How does a small helical protein grip a surface that mixes acidic, basic and greasy side chains? The site here presents glutamates and aspartates alongside arginines and lysines, with tyrosines and leucines among them, spread over helices, strands and a loop. It belongs to an antibiotic biosynthesis monooxygenase from Flavobacteriales.

Target sequence: MITMQYTFAVPEGQKDAFEESWARVTEIYLHYSNSGGSRLWFEKSTGLYVALALWPSREAYDSREEHIPADNPELEKWGKAMTDTGYTLVEKRELIDRINLWK

Starting binder, 70 residues: NKEEKEKEKEKEIKREFRSFKRAFSRLARKLERAIERGADPDEIQSLINQLFNAIAEFLLSVKEILRQPN

A model of the two together, with the target as the first chain:
């Protein structure tokens, strides 16, 4: 199992819009992919958002875009909303899952 | 050995590029169709920004792969 970490910088006045649009876009991707789930955090010390996306295998991760519909009105709506926040992806890291004790 | 590790990084980059191509191609087709329909400038700009974000994700993925120790 692997985890992909994404770190986002979001303009000060856009945090609520980013959180909502990120959630909606992520739900759509979760519906069409074999992801193990995702969660979003706000890192107080940096003021950045951190997302972790869980994948059962490298193959599942590598195929994450294969089944996304070309014409999905909700993805068009929320993709625009997310982009319009002006967010910047500032970091992407791969984590190899070792031990999971989360309930 | 070092040569095997470099070949593995190359394979990882190729796999990331394949995922990037799918996302980029989907967005590019949407942009082409939006232009053909005469979509408003706000829709066109949003699609352009989404294309830039796909490129940024790909480049950060490559950065992470190349950062791995040999």
């Amino acid at each position: 199992m692997i985890t992909m970490q994404y770190t986002f910088a979001v303009p000060e006045g856009q945090k609520d819009a980013f959180e909502e649009s990120w959630a909606r876009v992520t739900e759509i991707y979760l519906h069409y992919s074999n992801s193990g789930g995702s969660r979003l955090w706000f890192e107080k010390s940096t003021g950045l958002y951190v997302a972790l996306a869980l994948w059962p295998s490298r193959e599942a991760y590598d195929s994450r875009e294969e089944h996304i519909p070309a014409d999905n009105p909700e993805l068009e709506k929320w993709g625009k909303a997310m982009t319009d926040t002006g967010y910047t992806l500032v970091e992407k890291r791969e984590l190899i899952d070792r031990i999971n004790l989360w309930k | 050995n070092k040569e095997e590790k470099e070949k593995e990084k190359e394979k990882e980059i190729k796999r990331e590029f394949r995922s990037f191509k799918r996302a980029f191609s989907r967005l590019a087709r949407k942009l082409e169709r939006a232009i053909e329909r005469g979509a408003d400038p706000d829709e066109i700009q949003s699609l352009i920004n989404q294309l830039f974000n796909a490129i940024a994700e790909f480049l950060l993925s490559v950065k992470e792969i190349l950062r791995q120790p040999n």

All structures and binding outcomes here are predicted by computer, not measured. The binder meets the target with two helices. Edits are always to the binder, and each mutant is made from the best design so far and compared with it.

Would the Ser46→Lys mutant be preferred over the starting design for engaging the target? No, the starting design is predicted to bind far better. Ser46, on the second helix, rests against target Lys80, and the mutant finds no reliable binding pose. A long, positive side chain beside another lysine plausibly brings both crowding and repulsion.

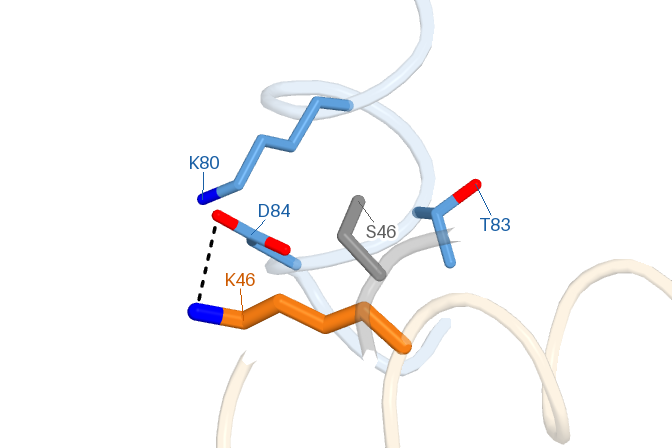
Ser46→Lys near target Lys80, Thr83 and Asp84, with the old side chain gray, the new one orange and target residues blue. Throughout, dashed lines are the polar contacts of just the one model drawn; only those that persist from model to model count as bonds in the text.

True or false: the mutant with Glu16→Leu and Arg67→Trp would outperform the best design so far. False, it is predicted to bind far worse. Glu16, on the first helix, hydrogen-bonds to target Tyr61 and forms a salt bridge with target Arg64, and leucine can do neither. Arg67, on the second helix, lies near the like-charged target Arg93. No convincing pose emerges, and the two edits cannot be judged separately.

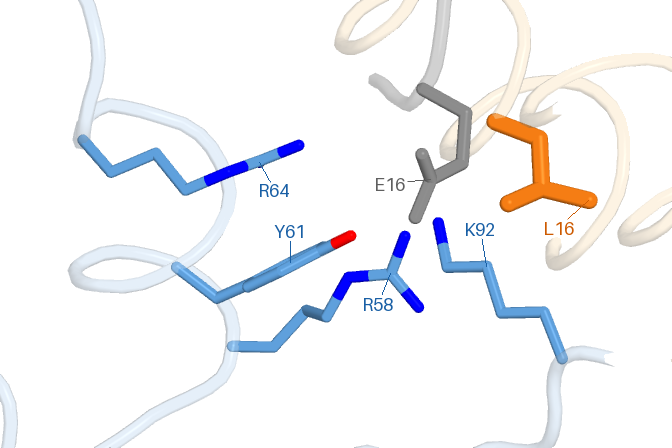
Glu16→Leu with target Arg58, Tyr61, Arg64 and Lys92.

Does Arg67→Glu give the binder better affinity? No, predicted affinity is about equal. The edit turns a like-charge pairing with target Arg93 into a salt bridge, but it is not kept. Near the binder's end, such a bridge may be too exposed to water to add much.

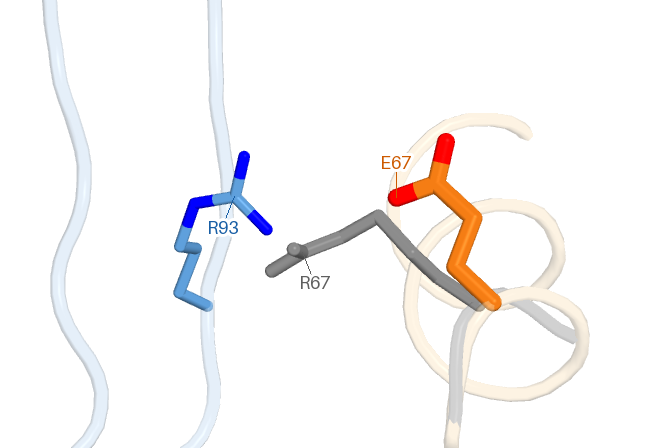
Arg67→Glu with target Arg93.

Is Glu16→Asn likely to hurt the interaction? Yes, the predicted loss is large, and the binder no longer docks convincingly. Asparagine is polar, but shorter and uncharged. This single edit suggests that meeting target Tyr61 and Arg64 takes glutamate's reach, its charge or both.

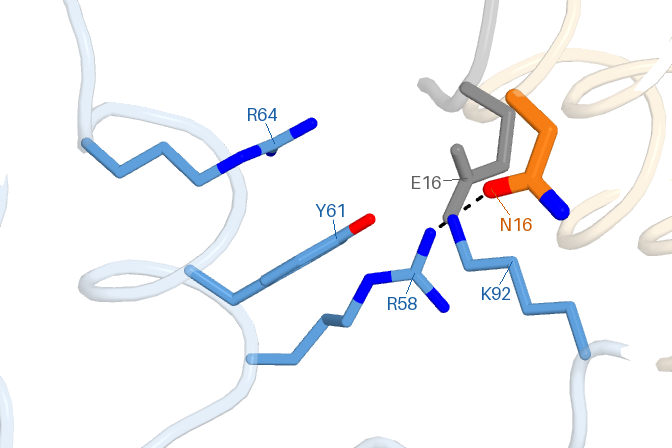
Glu16→Asn with target Arg58, Tyr61, Arg64 and Lys92.

Would the mutant with Asn53→Val and Glu64→Tyr be preferred? No, the best design so far is predicted to bind better. Both positions are on the second helix. Valine touches target Tyr87 but cannot make asparagine's hydrogen bond to it. The new tyrosine lies against target Met4, Lys92 and Glu94, giving up a hydrogen bond to that glutamate's backbone. The new packing apparently fails to repay the lost bonds.

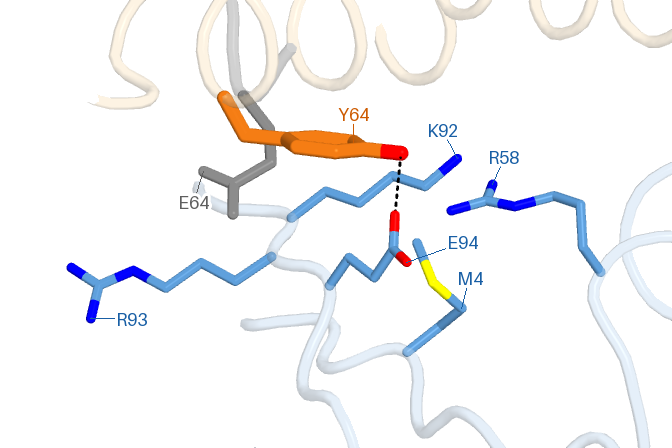
Glu64→Tyr with target Met4, Lys92, Arg93 and Glu94.

True or false: the Arg22→Ile mutant would outperform the best design so far. True, by a large predicted margin, and the edit is carried forward. On the first helix, isoleucine packs against target Glu65 and Glu66, as arginine did. It gives up the salt bridge to target Glu66, but binder Arg18 takes that over. A compact hydrophobic group may cover the glutamates' carbon stems better while its neighbor answers the charge.

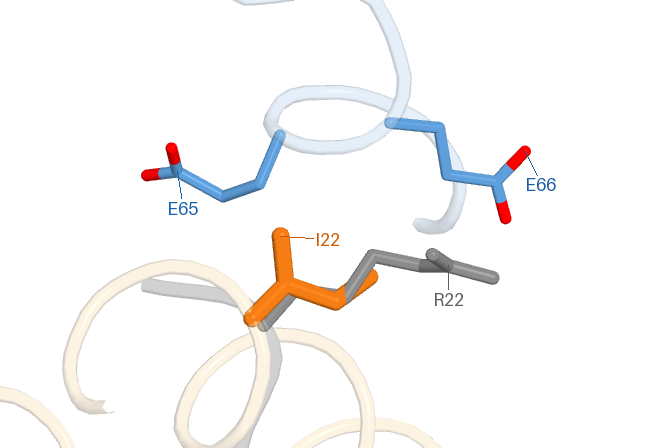
Arg22→Ile with target Glu65 and Glu66.

Do Glu16→Asp, Arg33→Trp and Ser46→Trp together give better affinity? No, predicted affinity is far poorer, and no dependable pose remains. Aspartate keeps the charge at position 16 but shortens its reach. Tryptophan cannot replace Arg33's salt bridge to target Asp71, and it is very bulky for Ser46's place beside target Lys80 and Asp84. Any of the three could be responsible.

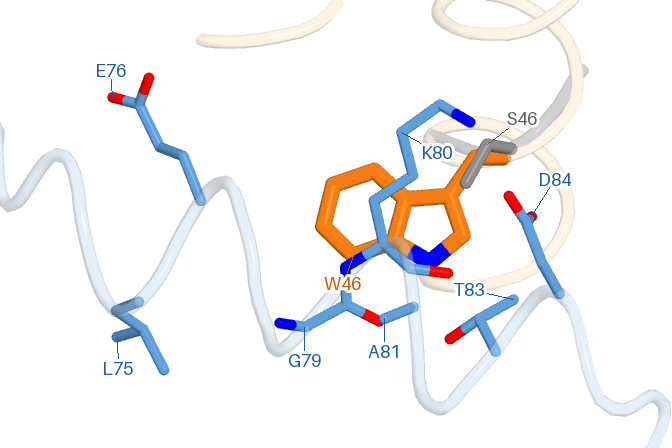
Ser46→Trp, with the mutant laid onto the earlier design's pose, near target Gly79, Lys80, Thr83 and Asp84.

Is the combination of Arg18→Asn, Ser46→Asn and Gln50→Asp likely to hurt the interaction? Yes, it is predicted to hurt a great deal. Asn18 loses the salt bridge and only grazes target Glu66. Asn46 keeps a hydrogen bond to target Asp84 but leaves target Lys80. Asp50 gains a hydrogen bond to target Thr83, though it may bring negative charge uncomfortably near target Asp84. The blame cannot be assigned to one edit.

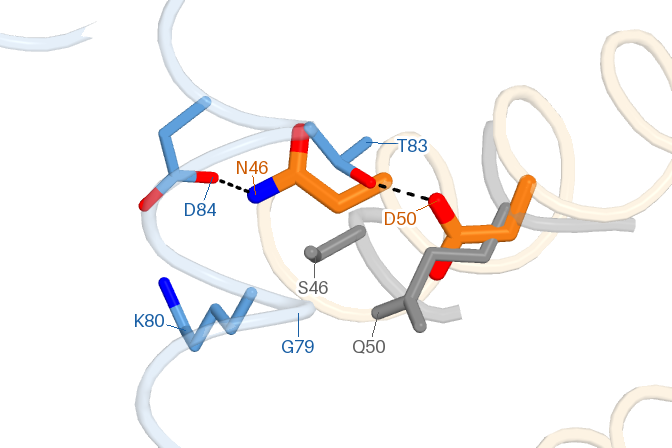
Ser46→Asn and Gln50→Asp with target Lys80, Thr83 and Asp84.

Would the mutant with Glu57→Tyr and Arg67→Leu be preferred? No, the best design so far is expected to bind better. On the second helix, Tyr57 packs against target Tyr6, Tyr87 and Leu89 and hydrogen-bonds to target Tyr87, but forfeits the salt bridge to target Lys92. Leu67 makes no lasting contact, whereas arginine had paired with target Glu91. The lost charge pairs may outweigh the aromatic packing.

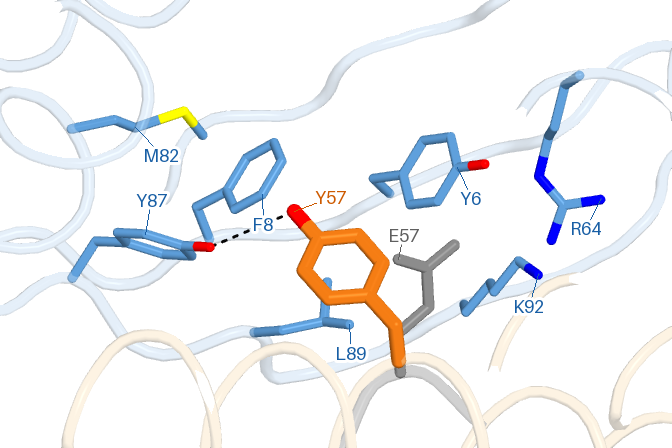
Glu57→Tyr with target Tyr6, Tyr87, Leu89 and Lys92.

True or false: the Arg26→Ser mutant would outperform the best design so far. False, it is predicted to underperform. From the first helix, Arg26 hydrogen-bonds to target Tyr29, pairs with target Glu65 and lies against the loop at target Ile68 and Ala70. Serine merely touches target Glu65, and the binder shifts. A long, charged side chain seems to help hold this helix in place.

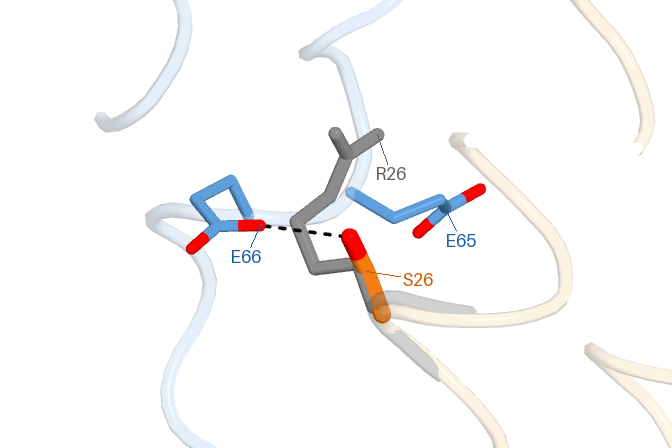
Arg26→Ser, with the old binder laid onto the new pose, beside target Glu65 and Glu66.

Do Arg15→Gly and Glu64→Asp together give better affinity? Yes, predicted affinity is better, and both are carried forward. Glycine, on the first helix, gives up a salt bridge and hardly reaches target Asp62. Aspartate keeps glutamate's packing against target Arg93 and its hydrogen bond to the backbone of target Glu94. Binder Arg18 and Arg26 rearrange their contacts, but nothing clearly explains the gain.

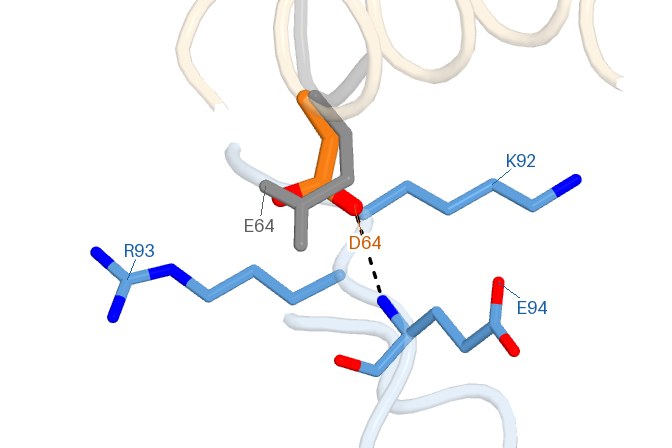
Glu64→Asp with target Lys92, Arg93 and Glu94.

Is the combination of Glu16→Phe, Arg18→Ser and Ser19→Asp likely to hurt the interaction? Yes, severe harm is predicted, with no credible pose. Phenylalanine cannot make Glu16's salt bridges to target Arg64 and Lys92, nor serine Arg18's to target Glu59 and Glu66. Ser19 had hydrogen-bonded to target Arg64 and the backbone of target Asp62, where a second aspartate might be repelled. A whole polar network is disturbed at once.

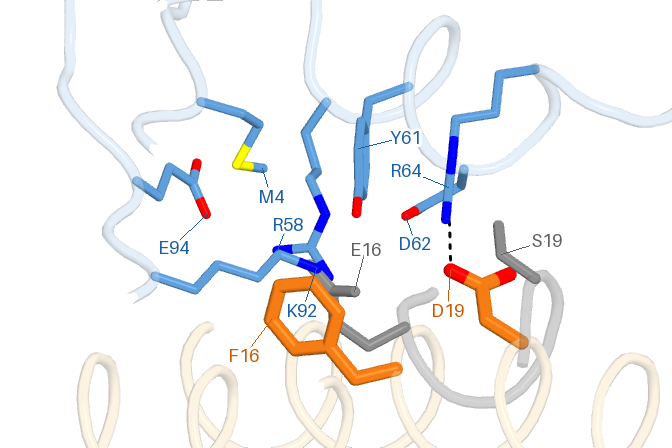
Glu16→Phe and Ser19→Asp with target Tyr61, Asp62, Arg64 and Lys92.

Would the mutant with Glu12→Asn, Lys30→Gln and Ser46→Asn be preferred? Yes, it is predicted to bind better, and all three edits are kept. On the first helix, Asn12 trades a salt bridge to target Arg58 for a backbone hydrogen bond and removes a like charge near target Glu94. Gln30 settles against target Glu76, which lysine had only brushed. Asn46 retains serine's contacts, adding packing on target Thr83 and a hydrogen bond to the backbone of target Lys80. The credit belongs to the set, especially since Asn46 also appeared in a much poorer mutant.

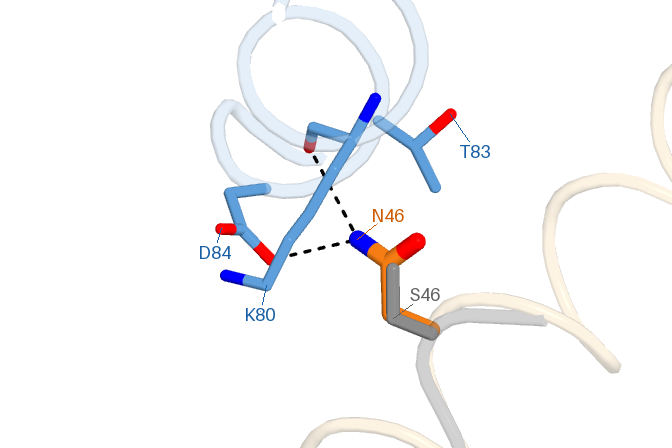
Ser46→Asn with target Lys80, Thr83 and Asp84.

True or false: the mutant with Asn46→His and Leu60→Asp would outperform the best design so far. False, its predicted binding is far worse. Histidine still bonds to target Asp84 but loses target Thr83 and the backbone bond to target Lys80. Leu60, on the second helix, spans target Leu89, Val90 and Glu91, while aspartate touches only the first. A charge on this largely greasy strand is probably costly, though either edit could contribute.

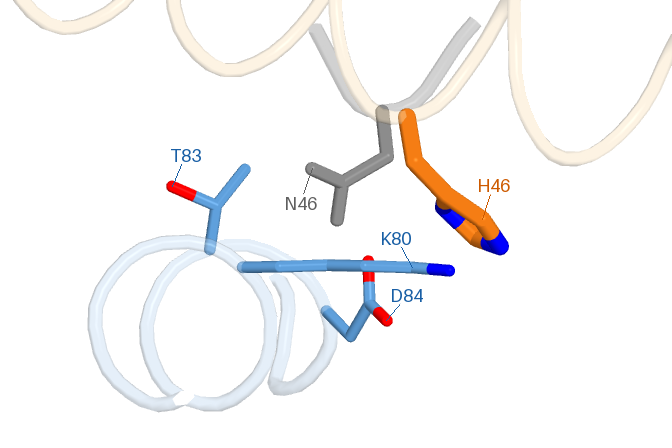
Asn46→His with target Lys80, Thr83 and Asp84.

Does Arg18→Lys give better affinity? No, predicted affinity is about equal, so arginine stays. Lysine makes the same salt bridge to target Glu66, which suggests that either positive group serves.

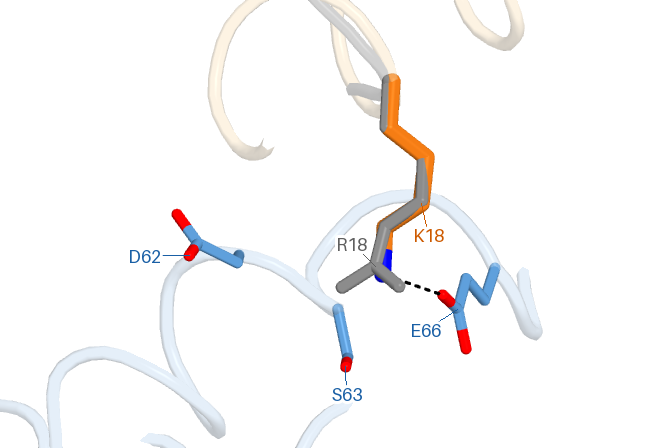
Arg18→Lys with target Asp62, Ser63 and Glu66.

Is the pairing of Arg26→Leu and Gln50→Arg likely to hurt the interaction? Yes, it is predicted to weaken binding. Leucine touches target Ala70 but loses arginine's contacts with target Tyr29, Glu65 and Leu75. Arg50 keeps target Thr83 and adds target Gly79. The result agrees with the earlier serine at position 26, although Arg50 may share the blame.

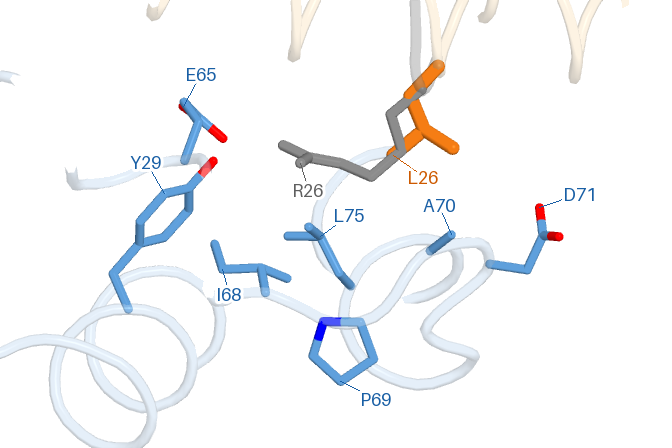
Arg26→Leu with target Tyr29, Glu65, Ala70 and Leu75.

Would the mutant with Arg18→Ile, Ala23→Leu and Ser61→Ala be preferred? No, neither design is predicted to bind better, and the edits are dropped. Ile18 loses the bridge to target Glu66, Leu23 rests on target Glu65 as alanine did, and Ala61 touches target Lys92 without serine's hydrogen bond. Either the lost bonds matter little here or the edits offset each other.

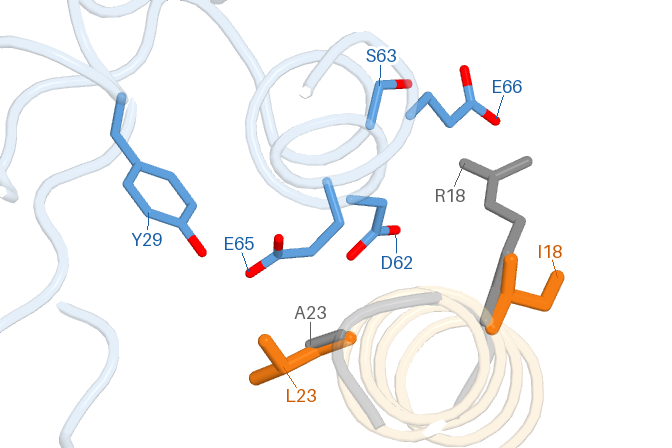
Arg18→Ile and Ala23→Leu with target Ser63, Glu65 and Glu66.

True or false: the Arg29→Tyr mutant would outperform the best design so far. False, the two are predicted to tie, and arginine stays. On the first helix, tyrosine makes no persistent contact, and both Arg29's and binder Arg33's salt bridges to target Asp71 disappear. These bridges to the loop apparently contribute little.

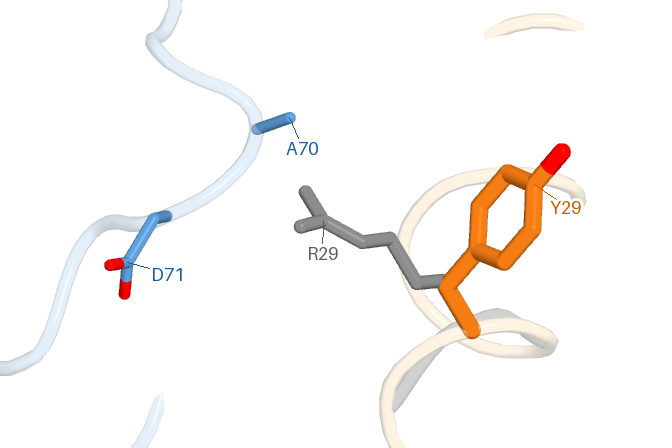
Arg29→Tyr with target Ala70 and Asp71.

Does Ala23→Tyr give better affinity? No, predicted affinity is about the same, so alanine stays. The ring lies against target Glu65 and finds no new partner, suggesting that this first-helix position has room for bulk but no use for it.

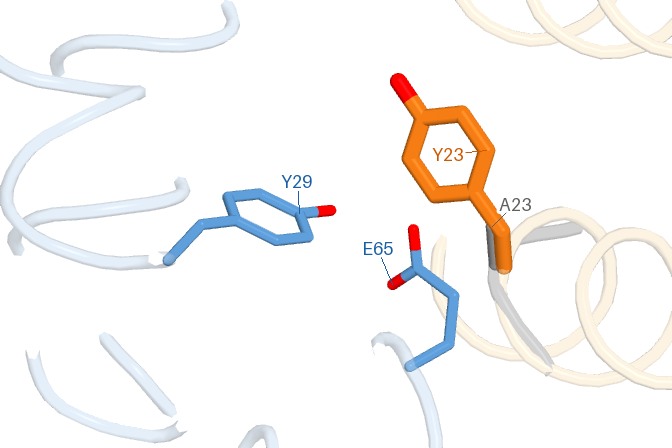
Ala23→Tyr with target Tyr29 and Glu65.

The best design overall carries Glu12→Asn, Arg15→Gly, Arg22→Ile, Lys30→Gln, Ser46→Asn and Glu64→Asp. It is predicted to bind far better than the starting design, with a confidently modelled interface.

Final sequence: NKEEKEKEKEKNIKGEFRSFKIAFSRLARQLERAIERGADPDEIQNLINQLFNAIAEFLLSVKDILRQPN

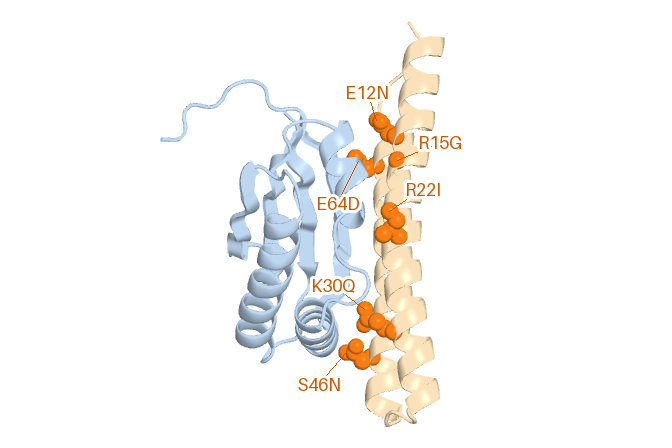
The whole final complex, with the target pale blue, the binder pale orange and side chains that differ from the start as orange spheres.

What does this target want from a binder? On the first helix, the predictions favor glutamate at 16, reaching target Tyr61 and the basic Arg58, Arg64 and Lys92. Every mutant that replaces it loses a reliable pose. They also favor isoleucine at 22 against target Glu65 and Glu66, and arginine at 26 for target Tyr29 and Glu65. Positions 18, 23 and 29 look more forgiving, as does 67 on the second helix.

On that second helix, where the evidence comes mostly from combined edits, they favor a small, neutral hydrogen-bonding residue at 46 and a hydrophobic one at 60 against target Leu89 and Val90. They also favor glutamate at 57 for target Lys92, and an acidic side chain at 64 that bonds to the backbone of target Glu94. They argue against lysine or bulk at 46, charge at 60, and trading the polar contacts at 16, 26, 57 or 64 for packing alone.